Engineer: The target is a transcobalamin-like C-terminal domain-containing protein from Leptonema illini: MQPIRIILTGLIALTLLQCGKEPSAPQTSGEVTVEITGKTLTGTIVSGATLLETMDKLKAAGQIQFEASGTGEMTMVDSLNGQKNEGAGDTKRNWLYAHNGKLSPLGIGQLKLNPGDRITWCFVLWQDRESCK

The starting design is an 82-residue minibinder: MEFEIDNKEISDDEYEVKIKDKNGIIDFEINLNTNEVKKDLKKMVKKLKKKLDPKTLKKLLIMFGQKFSAFRDFLMDLIKKL

The predicted pose of the binder on its target:
Amino acid sequence: MQPIRIILTGLIALTLLQCGKEPSAPQTSGEVTVEITGKTLTGTIVSGATLLETMDKLKAAGQIQFEASGTGEMTMVDSLNGQKNEGAGDTKRNWLYAHNGKLSPLGIGQLKLNPGDRITWCFVLWQDRESCK
Amino acid sequence: MEFEIDNKEISDDEYEVKIKDKNGIIDFEINLNTNEVKKDLKKMVKKLKKKLDPKTLKKLLIMFGQKFSAFRDFLMDLIKKL
């Protein structure tokens, strides 16, 4: 008399790979759009390039003018196409941008882009930021 | 003191912000709502003033405004009051 234990192990472990950051070995290139107060420009990027890199290319091509302070990841736009930020205060208009229809609080050296991305620059009061899409 | 500022978007208007120094002396976290940015930045500065001298805090706030450039002018107003 031998008791046989049947172990029911029918659980197929579906390993859902957690979305971690994988280094992207193949780089893709493509276009991004940059709209500034109703004028749309096209830049060419490699996936993961920063908005700063895109803006620098457009400036070098003579398509925009902008002045910035800081460097690299710490770059801030001070003026765009001759219009300076007006400064602090509820009645002051400043340059803000939307990334794919959503306001971004990040400096242009912080935001990484992919082909097909859309950037919209707006010169608005903070209270009007939601109009920047 | 060398700072590290990380952020994570929680929702459309809300960001989780973590501030650490290299030596692990500061480990600070706050949520920022872009609809309440003046209030949330004032709260952040009030809490950080308890841990940092004014000179160090000014350096941190300048760095914060470089990473969150939409908030730069609000931060500069707060820096003037330090």

Where do they meet?

Analyst: Binder residues 63 to 74, spanning the end of helix 2, a loop and the start of helix 3, lie across target Met74, Met76, Pro105, Leu106 and Trp126. Around them, binder Glu9 and Lys38 form salt bridges with target Lys102 and Asp90. All structures and binding effects here are computed, not measured. Each variant is compared with the reference, the best design so far.

Engineer: Estimate whether Asn35Trp with Gly65Trp improves, impairs or maintains binding.

Analyst: It likely impairs it severely. Binder Asn35, in a loop, hydrogen-bonds to target Arg129, while Gly65 in helix 2 only grazes target Met76. With both tryptophans, no reliable pose emerges. Crowding is plausible, but either swap could be responsible.

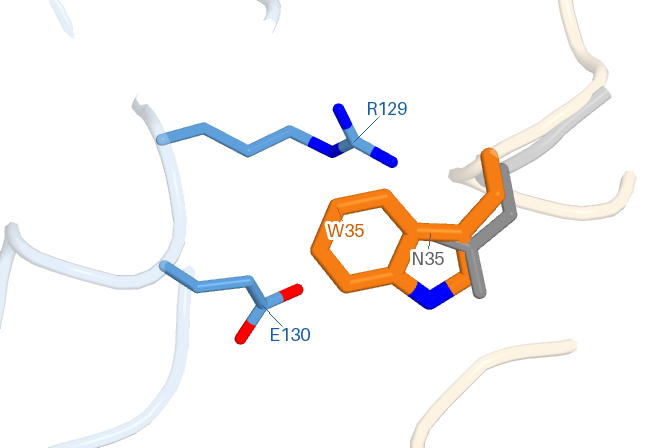
Asn35Trp overlaid on the reference pose near target Arg129 and Glu130, with the old side chain gray, the new one orange and target residues blue. Here and below, any dashes link polar atoms that lie close in one sampled model; the text follows the consensus of the predictions, so the two can differ.

Engineer: Is the design a worse binder after Tyr15Asp?

Analyst: Yes, it is predicted to bind far worse. Binder Tyr15, on strand 2, rests against target Pro105, and the variant has no dependable placement. Aromatic rings pair well with proline, and a short, charged aspartate probably cannot replace that surface.

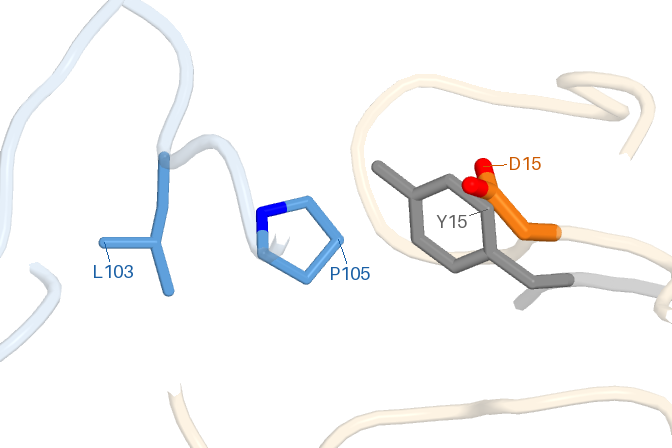
Tyr15Asp overlaid on the reference pose near target Leu103 and Pro105.

Engineer: Can you tell me whether Val37Met with Ser69Trp improves or worsens binding?

Analyst: It worsens predicted binding greatly. Binder Val37 in helix 1 touches target Trp126, and Ser69, at the start of helix 3, makes a backbone-to-backbone hydrogen bond with target Pro105. The variant's pose is uncertain. Both replacements are larger, so one or both may lack room.

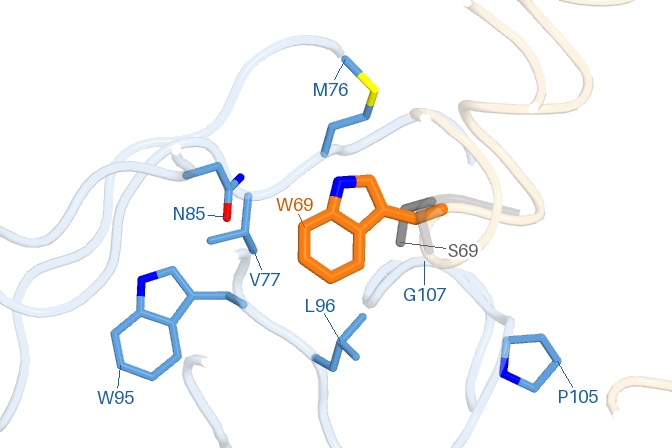
Ser69Trp with target Met76, Trp95, Leu96 and Pro105.

Engineer: Does Lys67His weaken or strengthen the grip?

Analyst: It weakens the modelled grip sharply. Binder Lys67, ending helix 2, lies against target Met74 and Gln110 while its backbone bonds to that of Gly107. Histidine leaves no convincing complex, perhaps because a short, mostly neutral ring cannot mimic lysine's flexible reach and charged tip.

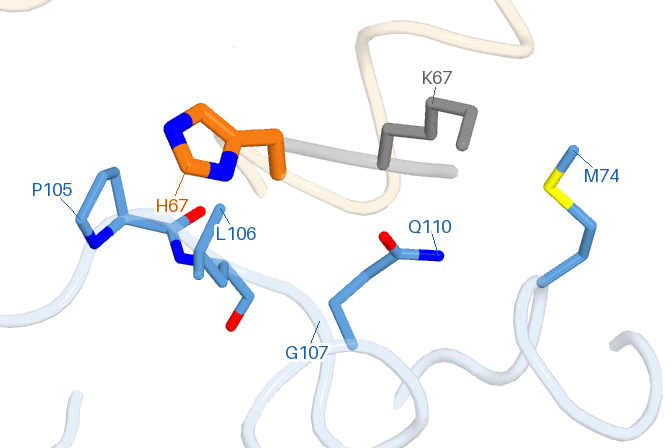
Lys67His overlaid on the reference pose near target Met74, Gly107 and Gln110.

Engineer: Explain whether Gln66Trp with Lys67Leu gains or loses affinity.

Analyst: It loses a great deal of predicted affinity. Both helix 2 residues contact target Met74, and the variant finds no clear pose. Hydrophobic side chains might seem suited to methionine, but tryptophan adds bulk and leucine removes the polar tip. Their effects cannot be separated.

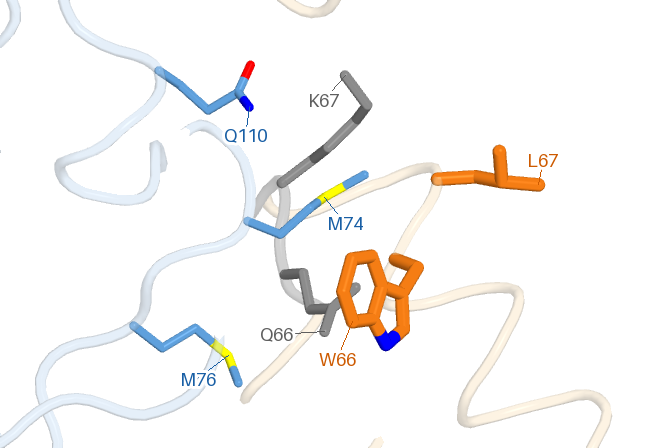
Gln66Trp and Lys67Leu overlaid on the reference pose near target Met74, Met76 and Gln110.

Engineer: What is your estimate for Lys67Gln with Ala70Ser?

Analyst: Binding is likely much impaired. Binder Ala70, in helix 3, touches target Pro105 and bonds to its backbone. Serine brings a hydroxyl to that nonpolar spot, while glutamine removes the charge beside target Gln110. No trustworthy pose results, and either change might explain it.

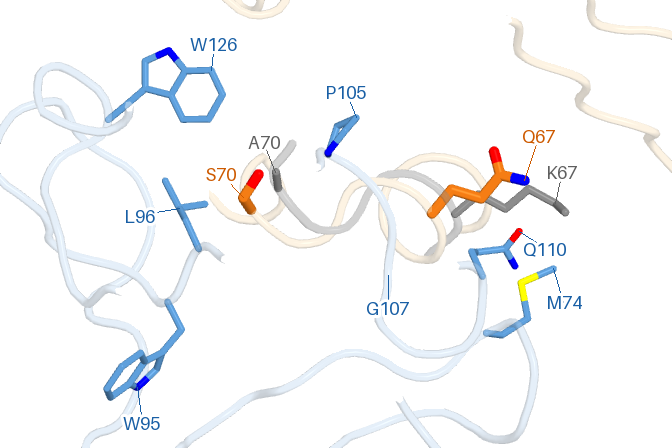
Lys67Gln and Ala70Ser overlaid on the reference pose near target Met74, Pro105 and Gln110.

Engineer: Is it a worse binder after Thr34Leu?

Analyst: No, it is predicted to bind far better, and this becomes the reference. Binder Thr34, in a loop, only brushes target Trp126 and Arg129, whereas Leu34 hydrogen-bonds to Arg129 through its backbone. Binder Asp12 also gains contact with target Lys102, and binder Arg72 bonds to the backbone of target Val77. Leucine's side chain cannot hydrogen-bond, so it may help by settling the loop.

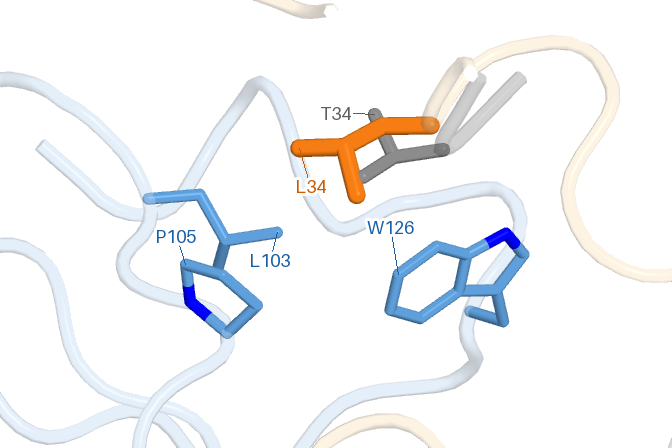
Thr34Leu with target Leu103, Pro105 and Trp126.

Engineer: Does Lys67Arg with Phe68His improve or worsen binding?

Analyst: It worsens it greatly in the prediction. In this reference, binder Lys67 also hydrogen-bonds to target Gln110, and Phe68, in the loop after helix 2, covers target Pro105 and Leu106. The variant cannot be placed reliably. Arginine keeps the charge but changes the shape, and histidine is more polar than phenylalanine; either could matter.

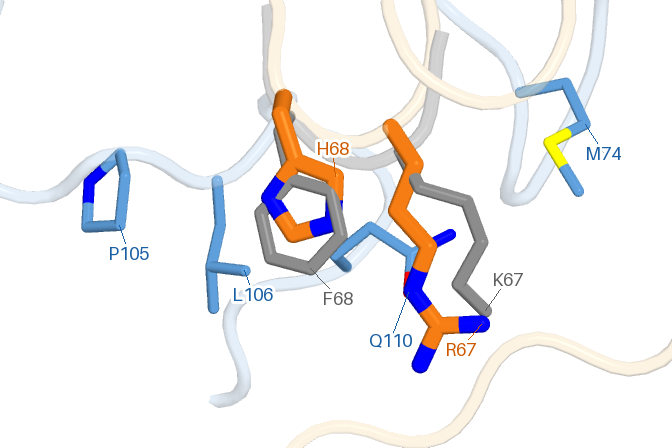
Lys67Arg and Phe68His overlaid on the reference pose near target Met74, Pro105, Leu106 and Gln110.

Engineer: Does Phe68Arg alone weaken or strengthen the grip?

Analyst: It weakens the predicted grip severely. The ring against target Pro105 and Leu106 is gone, and no credible pose remains. That nonpolar patch probably favors an aromatic face over a charged group.

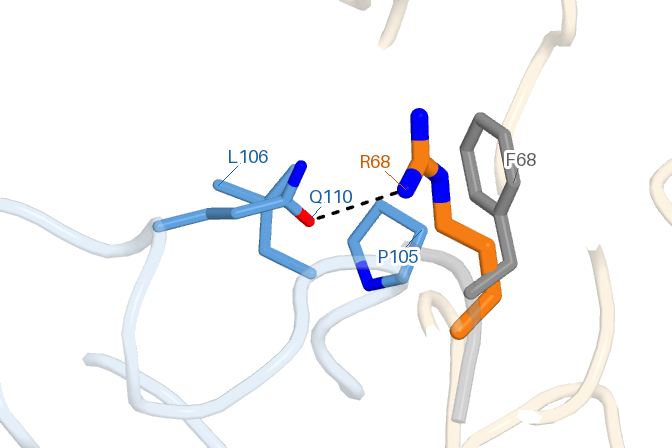
Phe68Arg overlaid on the reference pose near target Pro105, Leu106 and Gln110.

Engineer: Does Gln66Ala with Ala70Leu gain or lose affinity?

Analyst: It gains substantially in predicted affinity and becomes the reference, keeping Leu34. Binder Ala66 touches target Met74 and Met76, as glutamine does. Where Ala70 meets only target Pro105, Leu70 reaches Leu96, Leu103, Pro105 and Trp126, although the backbone bond to Pro105 drops out. Filling that hydrophobic pocket is a plausible explanation, but neither swap is tested alone.

Elsewhere, binder Arg72 now bonds to target Asn85 and the Trp95 backbone, and the backbone bond of binder Leu34 moves from target Arg129 to Trp126. The binder's Asp12 contact and Lys38 salt bridge disappear.

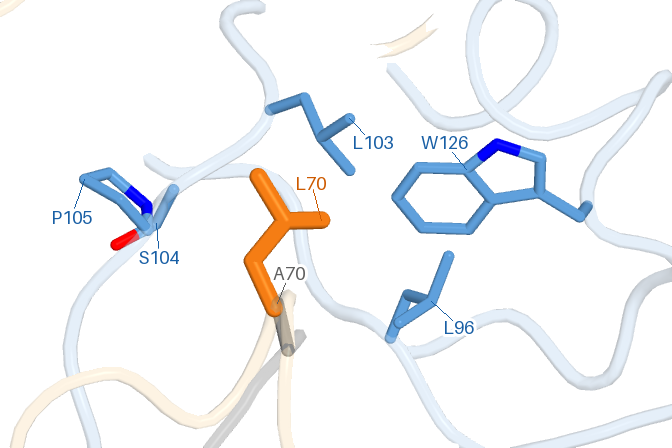
Ala70Leu with target Leu96, Leu103, Pro105 and Trp126.

Engineer: Estimate the effect of Phe68Tyr.

Analyst: It likely maintains binding, and the reference stays. Binder Phe68 now leans on target Leu106, and tyrosine does the same. The ring appears to do the work, with no evident benefit from the hydroxyl.

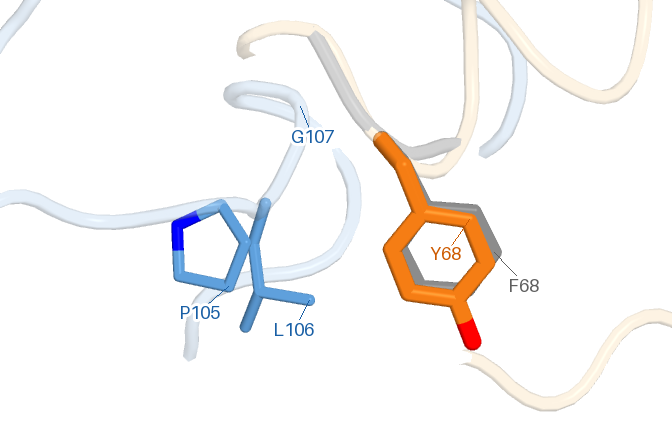
Phe68Tyr with target Pro105, Leu106 and Gly107.

Engineer: Is it a worse binder after Phe68Tyr with Arg72Gln?

Analyst: No, predicted binding is about the same, so neither swap is kept. Tyrosine again touches target Leu106. In helix 3, Gln72 preserves arginine's contact with target Met76 and trades the bonds to Asn85 and Trp95 for one to the Val77 backbone. A positive charge seems unnecessary here.

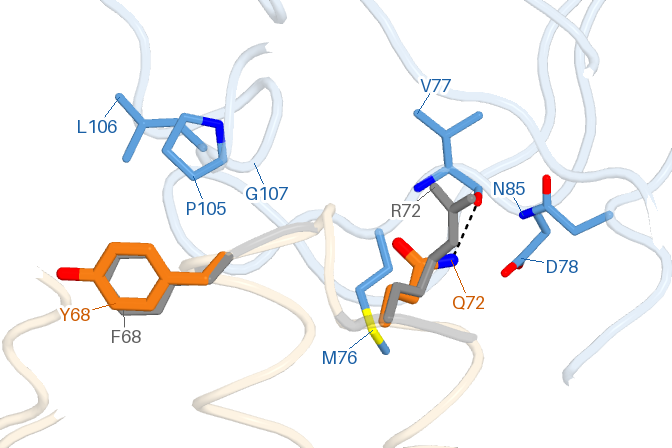
Arg72Gln and Phe68Tyr with target Met76, Val77, Asn85 and Leu106.

Engineer: Can you tell me whether Leu34Trp with Arg72Ser improves or worsens binding?

Analyst: It worsens computed binding considerably. Binder Trp34 loses leucine's packing and backbone bond with target Trp126, merely skimming it and Arg129. Ser72 loses both of arginine's hydrogen bonds and hardly reaches target Met76. The binder's own Met76 also loses contact with the target's Met76, and a new salt bridge from binder Asp12 to target Lys102 does not compensate. Tryptophan may be too large, serine too short, or both.

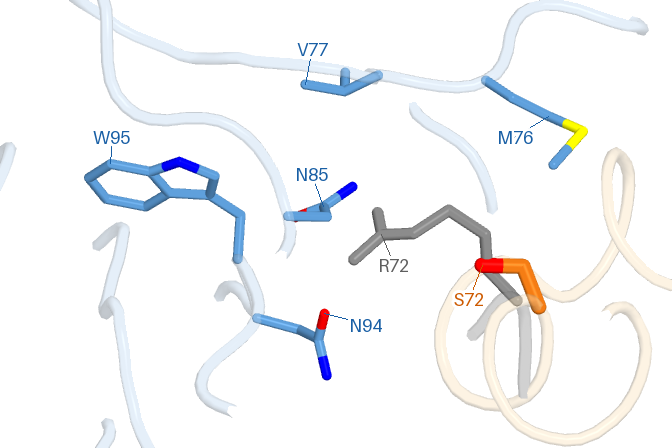
Arg72Ser with target Met76, Asn85 and Trp95.

Engineer: Does Ser69Gly with Asp73Ile weaken or strengthen the grip?

Analyst: Neither; the modelled grip is essentially unchanged, and the reference stands. Binder Gly69 keeps the backbone bond with target Pro105 but loses serine's bond to the Leu106 backbone. In helix 3, Ile73 adds target Asn85 and Ala88 to aspartate's contacts with Gly87 and Asn94.

Binder Arg72 switches its polar contacts to target Val77 and Asp78, binder Lys38 regains its salt bridge, and binder Leu70 loses target Leu96. The gains and losses may cancel.

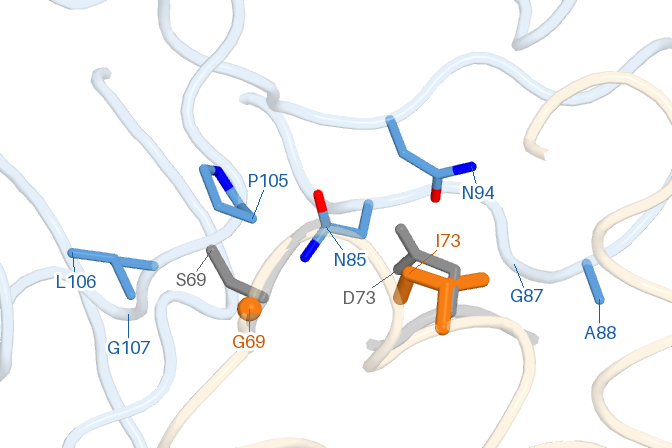
Asp73Ile and Ser69Gly with target Asn85, Gly87, Ala88, Asn94 and Pro105.

Engineer: Explain whether Lys38Glu with Phe68Tyr gains or loses affinity.

Analyst: Neither; predicted affinity is conserved, so the reference is unchanged. Binder Lys38 in helix 1 has no persistent target contact here, and glutamate only grazes target Ala88 and Gly89. Tyr68 still meets target Leu106. Position 38 is probably too peripheral for its charge to matter much.

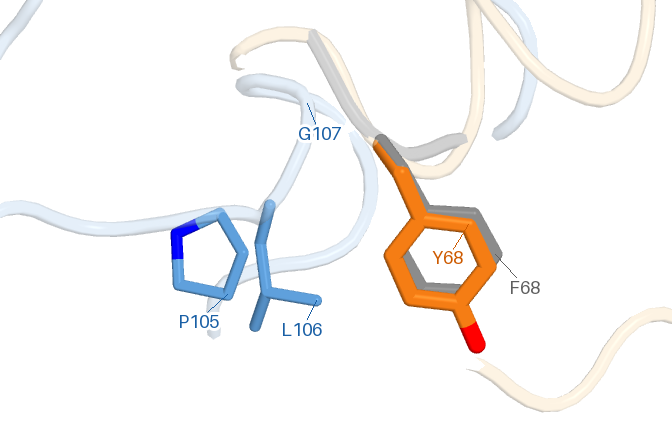
Phe68Tyr with target Pro105, Leu106 and Gly107.

Engineer: What is your estimate for Met76Glu in the binder?

Analyst: It likely impairs binding severely. This helix 3 methionine nestles against the target's Met76, whereas glutamate makes no lasting contact. The pose shifts, binder Met63 leaves target Met74, and binder Arg72 loses its bonds to target Asn85 and Trp95. A charge at this hydrophobic contact probably unseats the neighboring residues too.

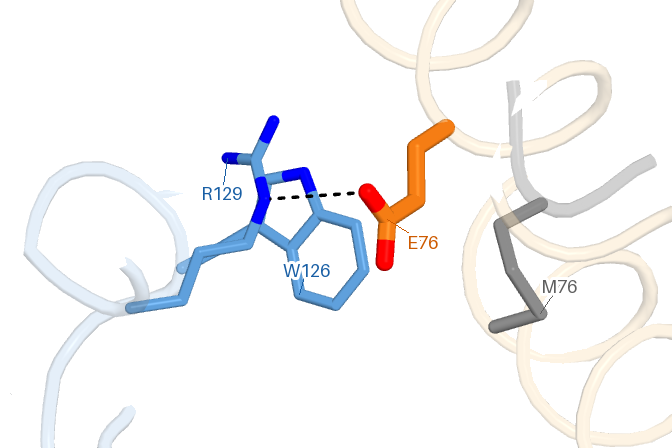
Met76Glu with the old binder overlaid on the new pose, showing target Trp126 and Arg129.

Engineer: Is it a worse binder after Ala66Met with Met76Phe?

Analyst: Yes, it is expected to bind far worse. Binder Ala66 and Met76 both touch target Met76, with Ala66 also meeting target Met74, and the variant yields no reliable pose. Both replacements are hydrophobic, so size or shape may be the problem, though neither is isolated.

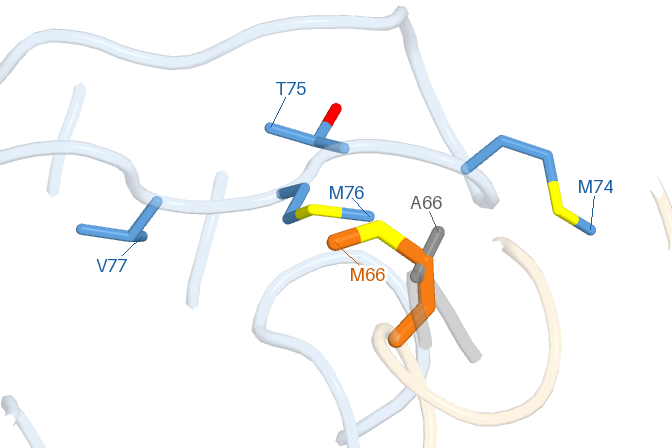
Ala66Met overlaid on the reference pose near target Met74, Thr75, Met76 and Val77.

Engineer: Which design is best overall?

Analyst: The one carrying Thr34Leu, Gln66Ala and Ala70Leu. It is predicted to bind far better than the start, with a confidently modelled interface: MEFEIDNKEISDDEYEVKIKDKNGIIDFEINLNLNEVKKDLKKMVKKLKKKLDPKTLKKLLIMFGAKFSLFRDFLMDLIKKL

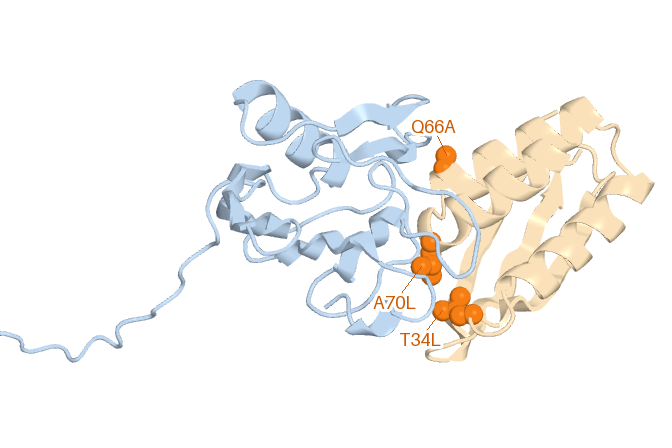
The whole final complex, with the target pale blue, the binder pale orange and side chains that differ from the start as orange spheres.

Engineer: What does this target want from a binder?

Analyst: The predictions favor well-fitted hydrophobic contacts. On the binder, that means leucine at 70 in the pocket of target Leu96, Leu103, Pro105 and Trp126, paired with alanine at 66, and leucine at 34 beside Trp126. They also favor tyrosine at 15 against target Pro105, phenylalanine or tyrosine at 68 against target Leu106, and methionine at 76 against target Met76.

Among polar positions, they favor keeping lysine at 67, since every variant replacing it fares badly, though only histidine is tested alone. Position 72 accepts arginine or glutamine, both long enough to pack and hydrogen-bond. Position 38 tolerates charge reversal, and glycine at 69 with isoleucine at 73 is neutral.

The predictions argue against aspartate at 15, arginine at 68 and glutamate at 76, each of which puts charge on a hydrophobic contact. They also discourage tryptophan at 34, 35, 65, 66 or 69, and the methionine and phenylalanine pair at 66 and 76, although that evidence comes only from combined swaps.